Target, the bacterial nitrogen regulatory protein P-II: MAEMQMVLIVCDAGVTARVTEIINEAGAPGYTVLHDATGKGESGPRENTPIWPGLNSVILCAVPADCVPNIREGLDALRKQRSARHLPLKMFVWALEEAH

Starting design, a 75-residue minibinder: SSKGAKLIPQLKLPFMDISIYREGDRAKLVVRLKDERAKKHAEEIAQALVNAYKSMGYKSVEVENEGDYYLKVSV

Here is the predicted structure of the unmutated complex.
Amino acid sequence: MAEMQMVLIVCDAGVTARVTEIINEAGAPGYTVLHDATGKGESGPRENTPIWPGLNSVILCAVPADCVPNIREGLDALRKQRSARHLPLKMFVWALEEAH
Amino acid sequence: SSKGAKLIPQLKLPFMDISIYREGDRAKLVVRLKDERAKKHAEEIAQALVNAYKSMGYKSVEVENEGDYYLKVSV
């Protein structure tokens, strides 16, 4: 039985902070946030801030399976708030199968 | 066939498709970038997935690019 799950969340930048709070409150041991950084500062070599429609943040976390229901419940509650009902907020979950 | 077992259903994001296969004690990440403007974002996602599967004990994670764009990922 797979104990660890990968959770990938795609959300609007405006809710990223709340999503990371939900993940932490659910007991996740850690997470990675990948921002669609839109800054227009000095160009680094070959790095500009790309923009694509509909997504501003991707969050990945590998969590014990016990955390997933709490994350899902928190995201469901967030989706029901009027300020967030129309914003992108999607969750993908799959078992992280261990190599043997 | 010689293809490994599919580890996930294909993930279809607006700017990339992702499939992950198990090949013995290795994993293969198959990615297709659909929007060149999102290349850096897609590379960061692919890199995070490579790191996650390495942490699960796979000896290596191969990255295969589909389509016209190449994603630079350290494996």

The site spans target strands carrying Leu34, Val58, Leu60, Phe92 and Trp94, with loops on either side that include Asp36, Trp52 and the tail from Leu96 to His100. The binder meets it mainly with its first strand and its helix. Every structure and outcome here is a computed prediction, judged at the interface, and none is a measurement. Each round makes one mutation in the binder and compares it with the running best.

Problem: Does Leu49Trp, in the helix, strengthen binding to the target?

Solution: No, predicted binding gets weaker. The binder's Leu49 rests against the target's Leu60 and Trp94, and with tryptophan there the complex cannot be modelled reliably. The large indole probably does not fit a space that suits leucine. We keep the starting design.

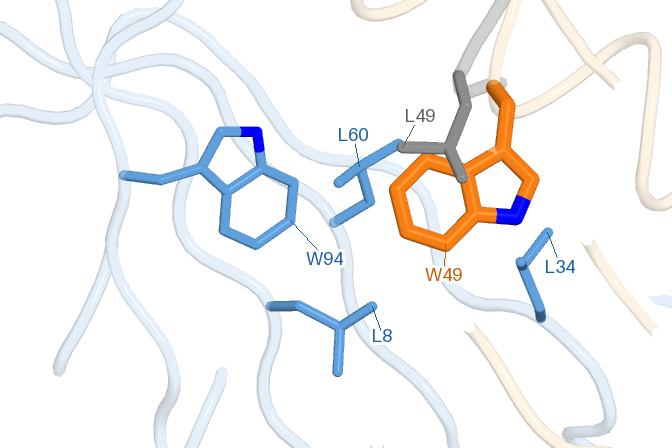
Leu49Trp beside the target's Leu60 and Trp94, with the old side chain gray, the new one orange and target residues blue. The close-ups each come from a single predicted structure, whose polar contacts are dashed; the text counts only contacts that most of the models share.

Problem: Would Arg37Asn, in a loop, hurt how this binder sticks to the target?

Solution: Yes, it is predicted to hurt. The binder's Arg37 only grazes the target's Pro50, yet the asparagine variant has no dependable placement. So faint a contact does not explain the loss. Arginine stays.

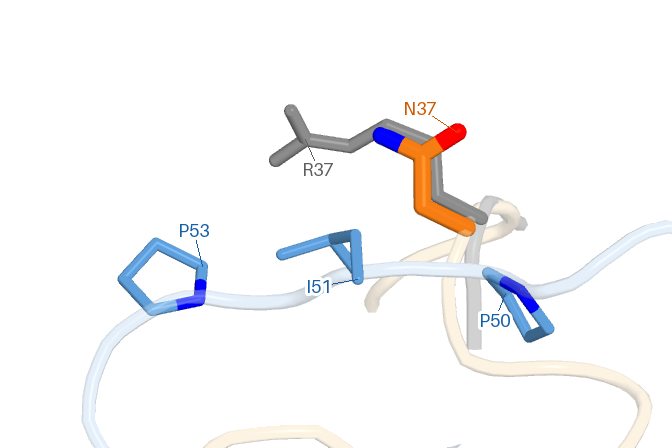
Arg37Asn laid onto the earlier pose, near the target's Pro50, Ile51 and Pro53.

Problem: Does Leu11Tyr, in the first strand, improve recognition of the target?

Solution: No, predicted recognition worsens. The binder's Leu11 nestles against the target's Phe92 and Trp94. Adding another ring may look attractive, but the binding mode becomes uncertain, perhaps because tyrosine is the wrong shape for this spot. Leucine stays.

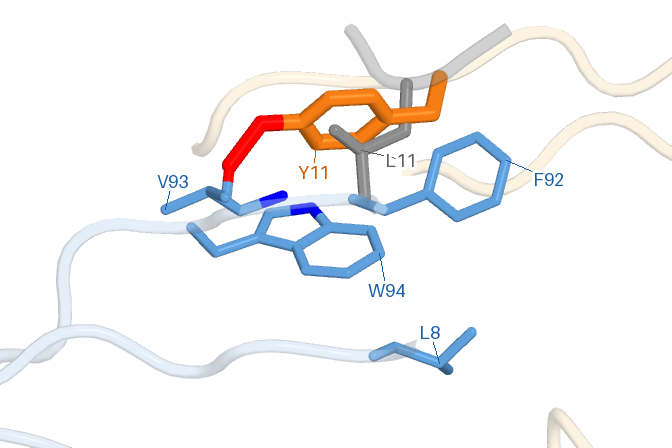
Leu11Tyr with the target's Leu8, Phe92, Val93 and Trp94.

Problem: Does Glu44Gln, in the helix, strengthen or weaken the complex?

Solution: It is predicted to do neither. The binder's Glu44 lies against the target's Leu34, while glutamine just brushes Leu34, His35 and Ala37. The glutamate has no salt bridge to the target, which may be why its charge is dispensable. The running best is unchanged.

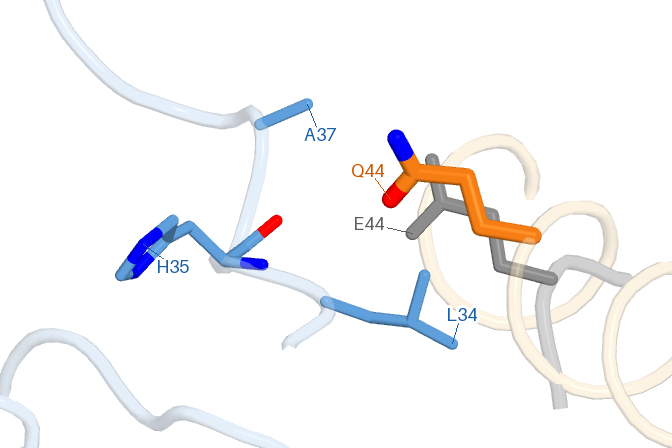
Glu44Gln with the target's Leu34, His35 and Ala37.

Problem: Does Leu11Met, in the first strand, compromise recognition of the target?

Solution: Yes, predicted recognition is compromised. Methionine is hydrophobic and close to leucine in size, yet it leaves the binder's position in doubt. Taken with the tyrosine result, this suggests that the target's Phe92 and Trp94 favor leucine's compact, branched shape. We keep Leu11.

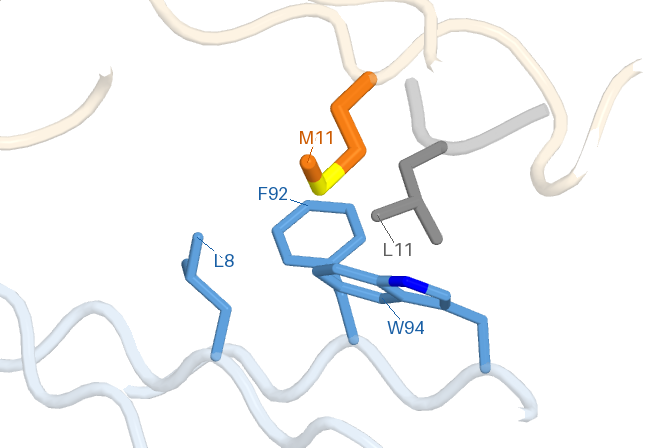
Leu11Met with the target's Leu8, Phe92 and Trp94.

Problem: Does Met56Ala, near the end of the helix, strengthen binding?

Solution: Yes, it strengthens predicted binding. The binder's Met56 reaches the target's Met4, Leu96 and Glu98, and its backbone forms a hydrogen bond with that of the target's Ala99. Alanine gives up some reach but keeps the Leu96 contact and the backbone bond, while the binder's Ala52 now meets the target's Met6. The smaller side chain may let the helix settle closer. This becomes the running best.

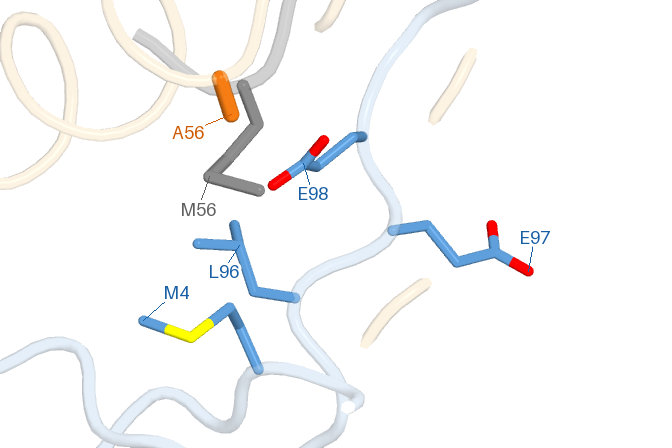
Met56Ala with the target's Met4, Leu96, Glu97 and Glu98.

Problem: Would Ala38Arg, in the loop before the helix, hurt how the binder sticks?

Solution: No, it should help, according to the prediction. The binder's Ala38 has no consistent contact with the target, whereas arginine forms a salt bridge with the target's Asp36. The binder's Arg22 and His41 also pick up packing against the target's Ala99 and Val58, respectively. The new charge pair is the likeliest source of the gain, and we carry Arg38 forward.

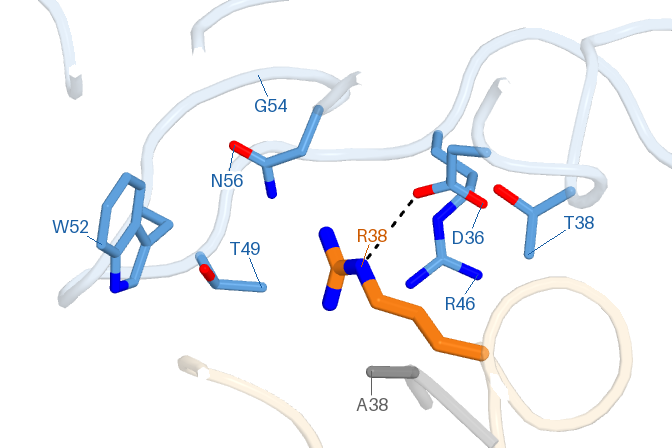
Ala38Arg with target residues including Asp36, Thr38, Gly54 and Asn56.

Problem: Does Leu49Lys, in the helix, improve recognition of the target?

Solution: No, predicted recognition worsens sharply, and no trustworthy complex emerges. Lysine would put a charge where leucine covers the target's nonpolar Leu60 and Trp94, and burying a charge without a partner is costly. With tryptophan also disfavored, this position seems to need both modest size and hydrophobicity. Leucine stays.

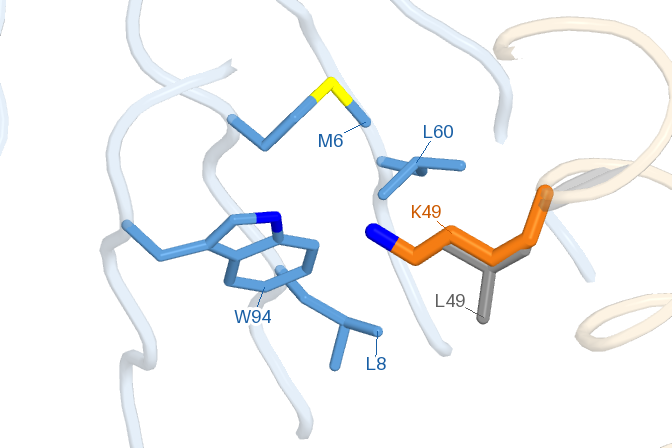
Leu49Lys laid onto the earlier pose, with the target's Met6, Leu8, Leu60 and Trp94.

Problem: Does Arg38Lys, in the loop, strengthen or weaken the complex?

Solution: Neither, as far as the prediction can tell. Lysine preserves the salt bridge with the target's Asp36, packs against that residue and adds a hydrogen bond to the backbone of the target's Gly54. The extra contacts bring no clear gain, suggesting that what matters is a positive charge with enough reach. The running best keeps arginine.

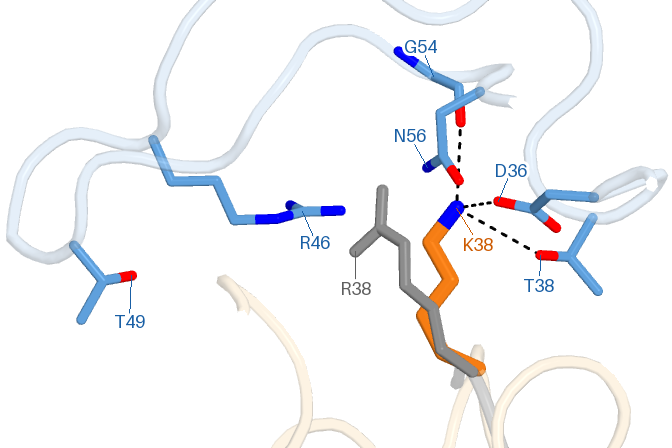
Arg38Lys with target residues including Asp36, Thr38 and Gly54.

Problem: Does Lys40Ser, early in the helix, compromise recognition?

Solution: No, predicted recognition is essentially unaffected. The binder's Lys40 has no lasting contact with the target, and serine only skims the target's Thr38. Neither appears to contribute much, and the mutation is not kept.

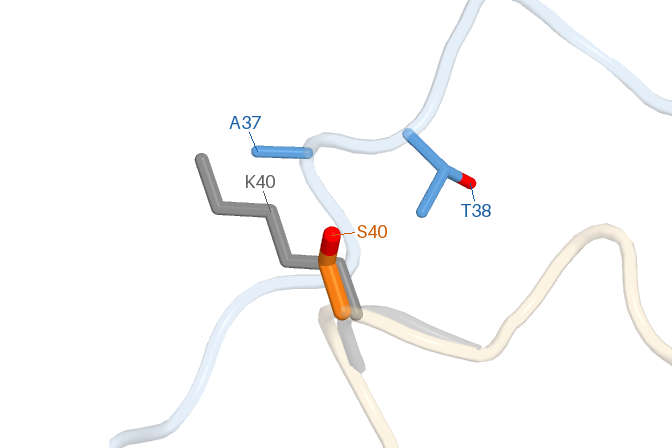
Lys40Ser near the target's Ala37 and Thr38.

Problem: Does Pro9Gln, in the first strand, strengthen binding?

Solution: Yes, predicted binding is much stronger. The binder's Pro9 makes no regular contact, but glutamine lies against the target's Trp94. The binder's Ile20 now reaches that ring too, and its Arg38 adds packing against the target's Asp36. A few contacts with the target's tail are lost, including that of the binder's Leu7 with Glu97.

Proline lacks a backbone NH and fits poorly within strands, so its removal may help the strand sit properly around the target's Trp94. This one variant cannot separate the benefit of losing proline from that of gaining glutamine. It becomes the running best.

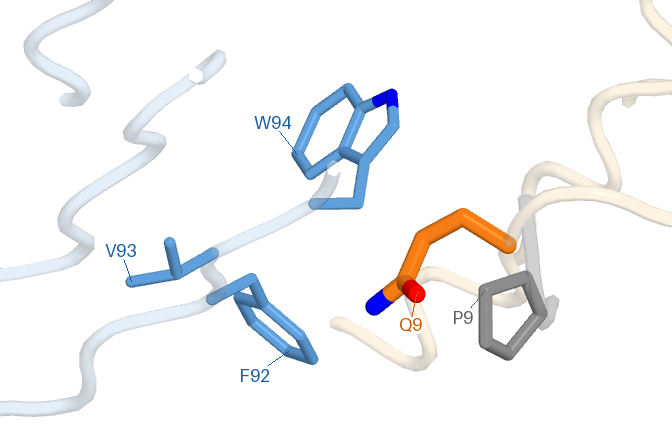
Pro9Gln with the target's Phe92, Val93 and Trp94.

Problem: Would Tyr53Met, in the helix, hurt how the binder sticks?

Solution: Yes, it is predicted to hurt. The binder's Tyr53 makes a hydrogen bond to the target's Trp94 and leans on Leu96, while methionine only lightly touches the target's Met6 and Trp94. The binder's Ala56 and Tyr58 also lose their hydrogen bonds to the backbone of the target's tail. New bonds from the binder's Gln9 and Arg22 evidently do not compensate. Tyrosine stays.

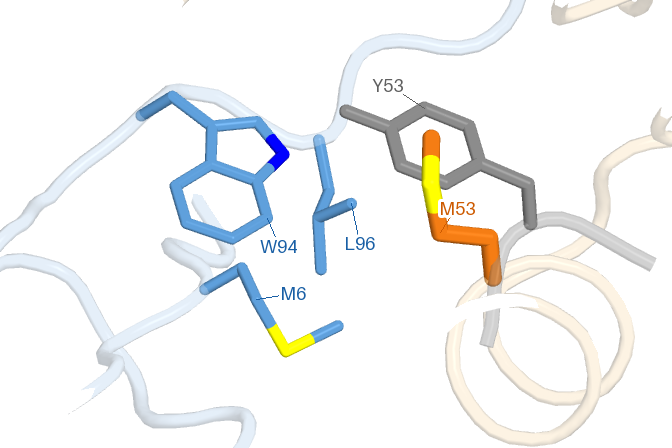
Tyr53Met with the target's Met6, Trp94 and Leu96.

Problem: Does Tyr53Arg, at the same position, improve recognition?

Solution: No, predicted recognition is far worse. Arginine can donate hydrogen bonds, but here it makes none to the target's Trp94 and hardly reaches Leu96. The whole binder shifts, and its Ile20 and Leu49 lose their packing against the target's Trp94 and Leu60, respectively. A flexible, charged side chain seems a poor fit for this largely nonpolar patch. We keep tyrosine.

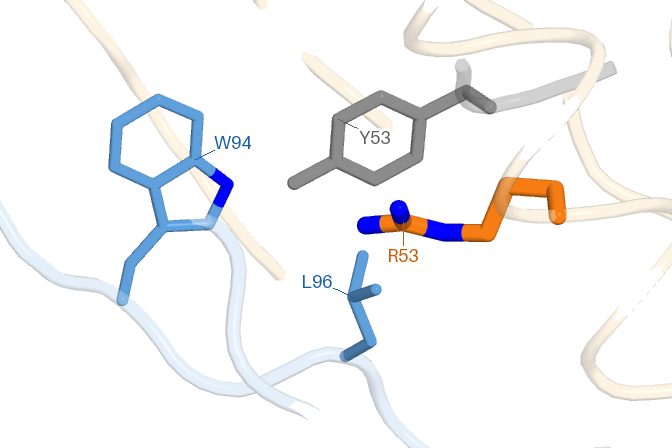
Tyr53Arg with the target's Trp94 and Leu96.

Problem: Does Glu44Ser, in the helix, strengthen or weaken the complex?

Solution: It does neither, by the prediction. In the running best, the binder's Glu44 merely brushes the target's Leu34 and His35, and serine retains a faint touch on Leu34. The binder's Arg38 gains a hydrogen bond to the backbone of the target's Gly54, without clear benefit. Like glutamine, serine points to a tolerant edge position. Glutamate stays.

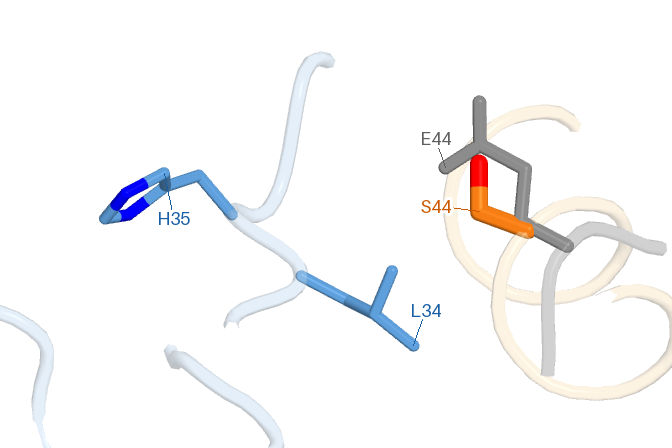
Glu44Ser with the target's Leu34 and His35.

Problem: Does Leu13Met, in the first strand, compromise recognition?

Solution: No, predicted recognition is about the same. Both side chains sit against the target's Val10 and Phe92, and a new hydrogen bond from the binder's Gln9 to the backbone of the target's Val93 makes no clear difference. The swap that is harmful at binder position 11 is tolerated here, perhaps because there is more room to adjust. The running best keeps Leu13.

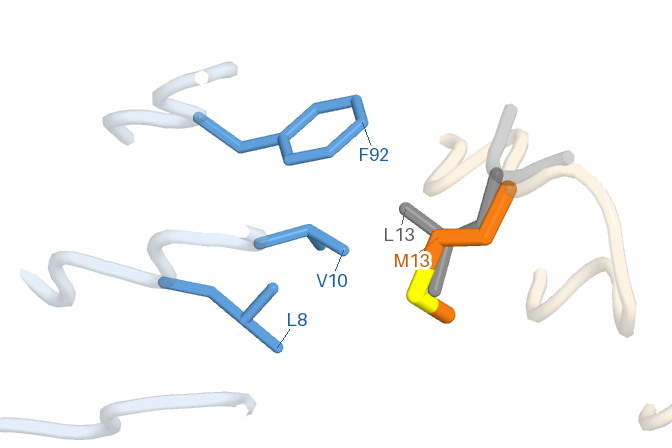
Leu13Met with the target's Leu8, Val10 and Phe92.

Problem: Does Tyr53Phe, in the helix, strengthen binding?

Solution: No, predicted binding gets much weaker, and the complex can no longer be placed with confidence. Phenylalanine keeps the ring and lacks only the hydroxyl, which suggests that the hydrogen bond to the target's Trp94 is important. Methionine and arginine also lose that bond, although this does not explain why methionine suffers least. Tyrosine stays.

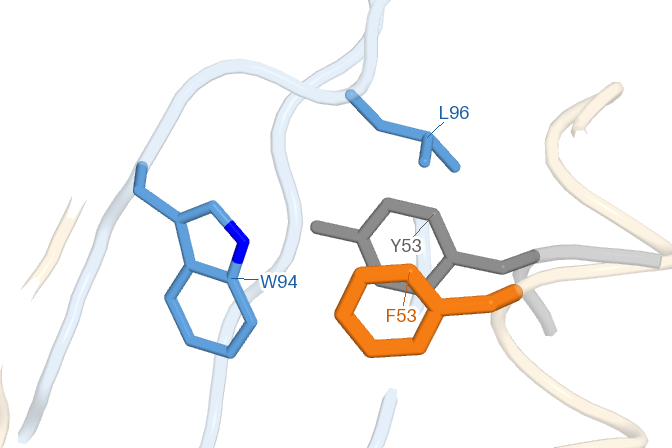
Tyr53Phe laid onto the earlier pose, with the target's Trp94 and Leu96.

The best design overall combines Met56Ala, Ala38Arg and Pro9Gln. Its interface is modelled with confidence, and its predicted binding is far better than that of the start.

Final design: SSKGAKLIQQLKLPFMDISIYREGDRAKLVVRLKDERRKKHAEEIAQALVNAYKSAGYKSVEVENEGDYYLKVSV

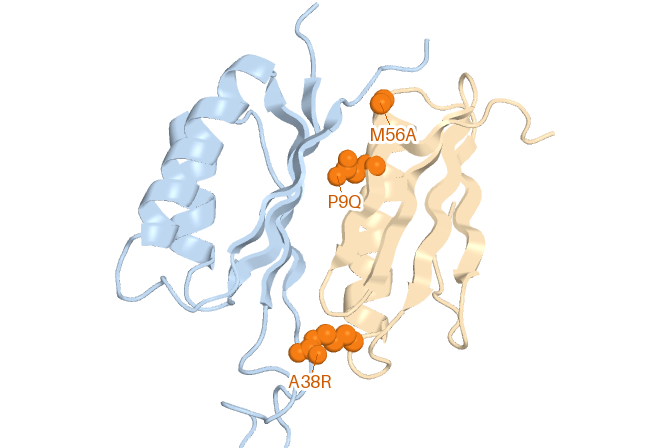
The final complex, with the target pale blue, the binder pale orange and side chains that differ from the start as orange spheres.

What, then, does this target want from a binder? The predictions favor close packing around the target's Trp94 and its neighbors Phe92 and Leu60. On the binder, that means leucine at positions 11 and 49, glutamine rather than proline at 9, and tyrosine at 53, where a ring with a hydroxyl supplies both packing and a hydrogen bond.

At the flanks, they favor a small residue at binder position 56, beside the target's tail, and arginine or lysine at 38 to pair with the target's Asp36. Binder position 13 accepts leucine or methionine, and 40 and 44 tolerate the polar replacements tried. The predictions argue against a bulky ring or a charge at 49, tyrosine or methionine at 11, and giving up Tyr53. They also favor keeping the binder's Arg37 over asparagine, for reasons its contacts leave unclear.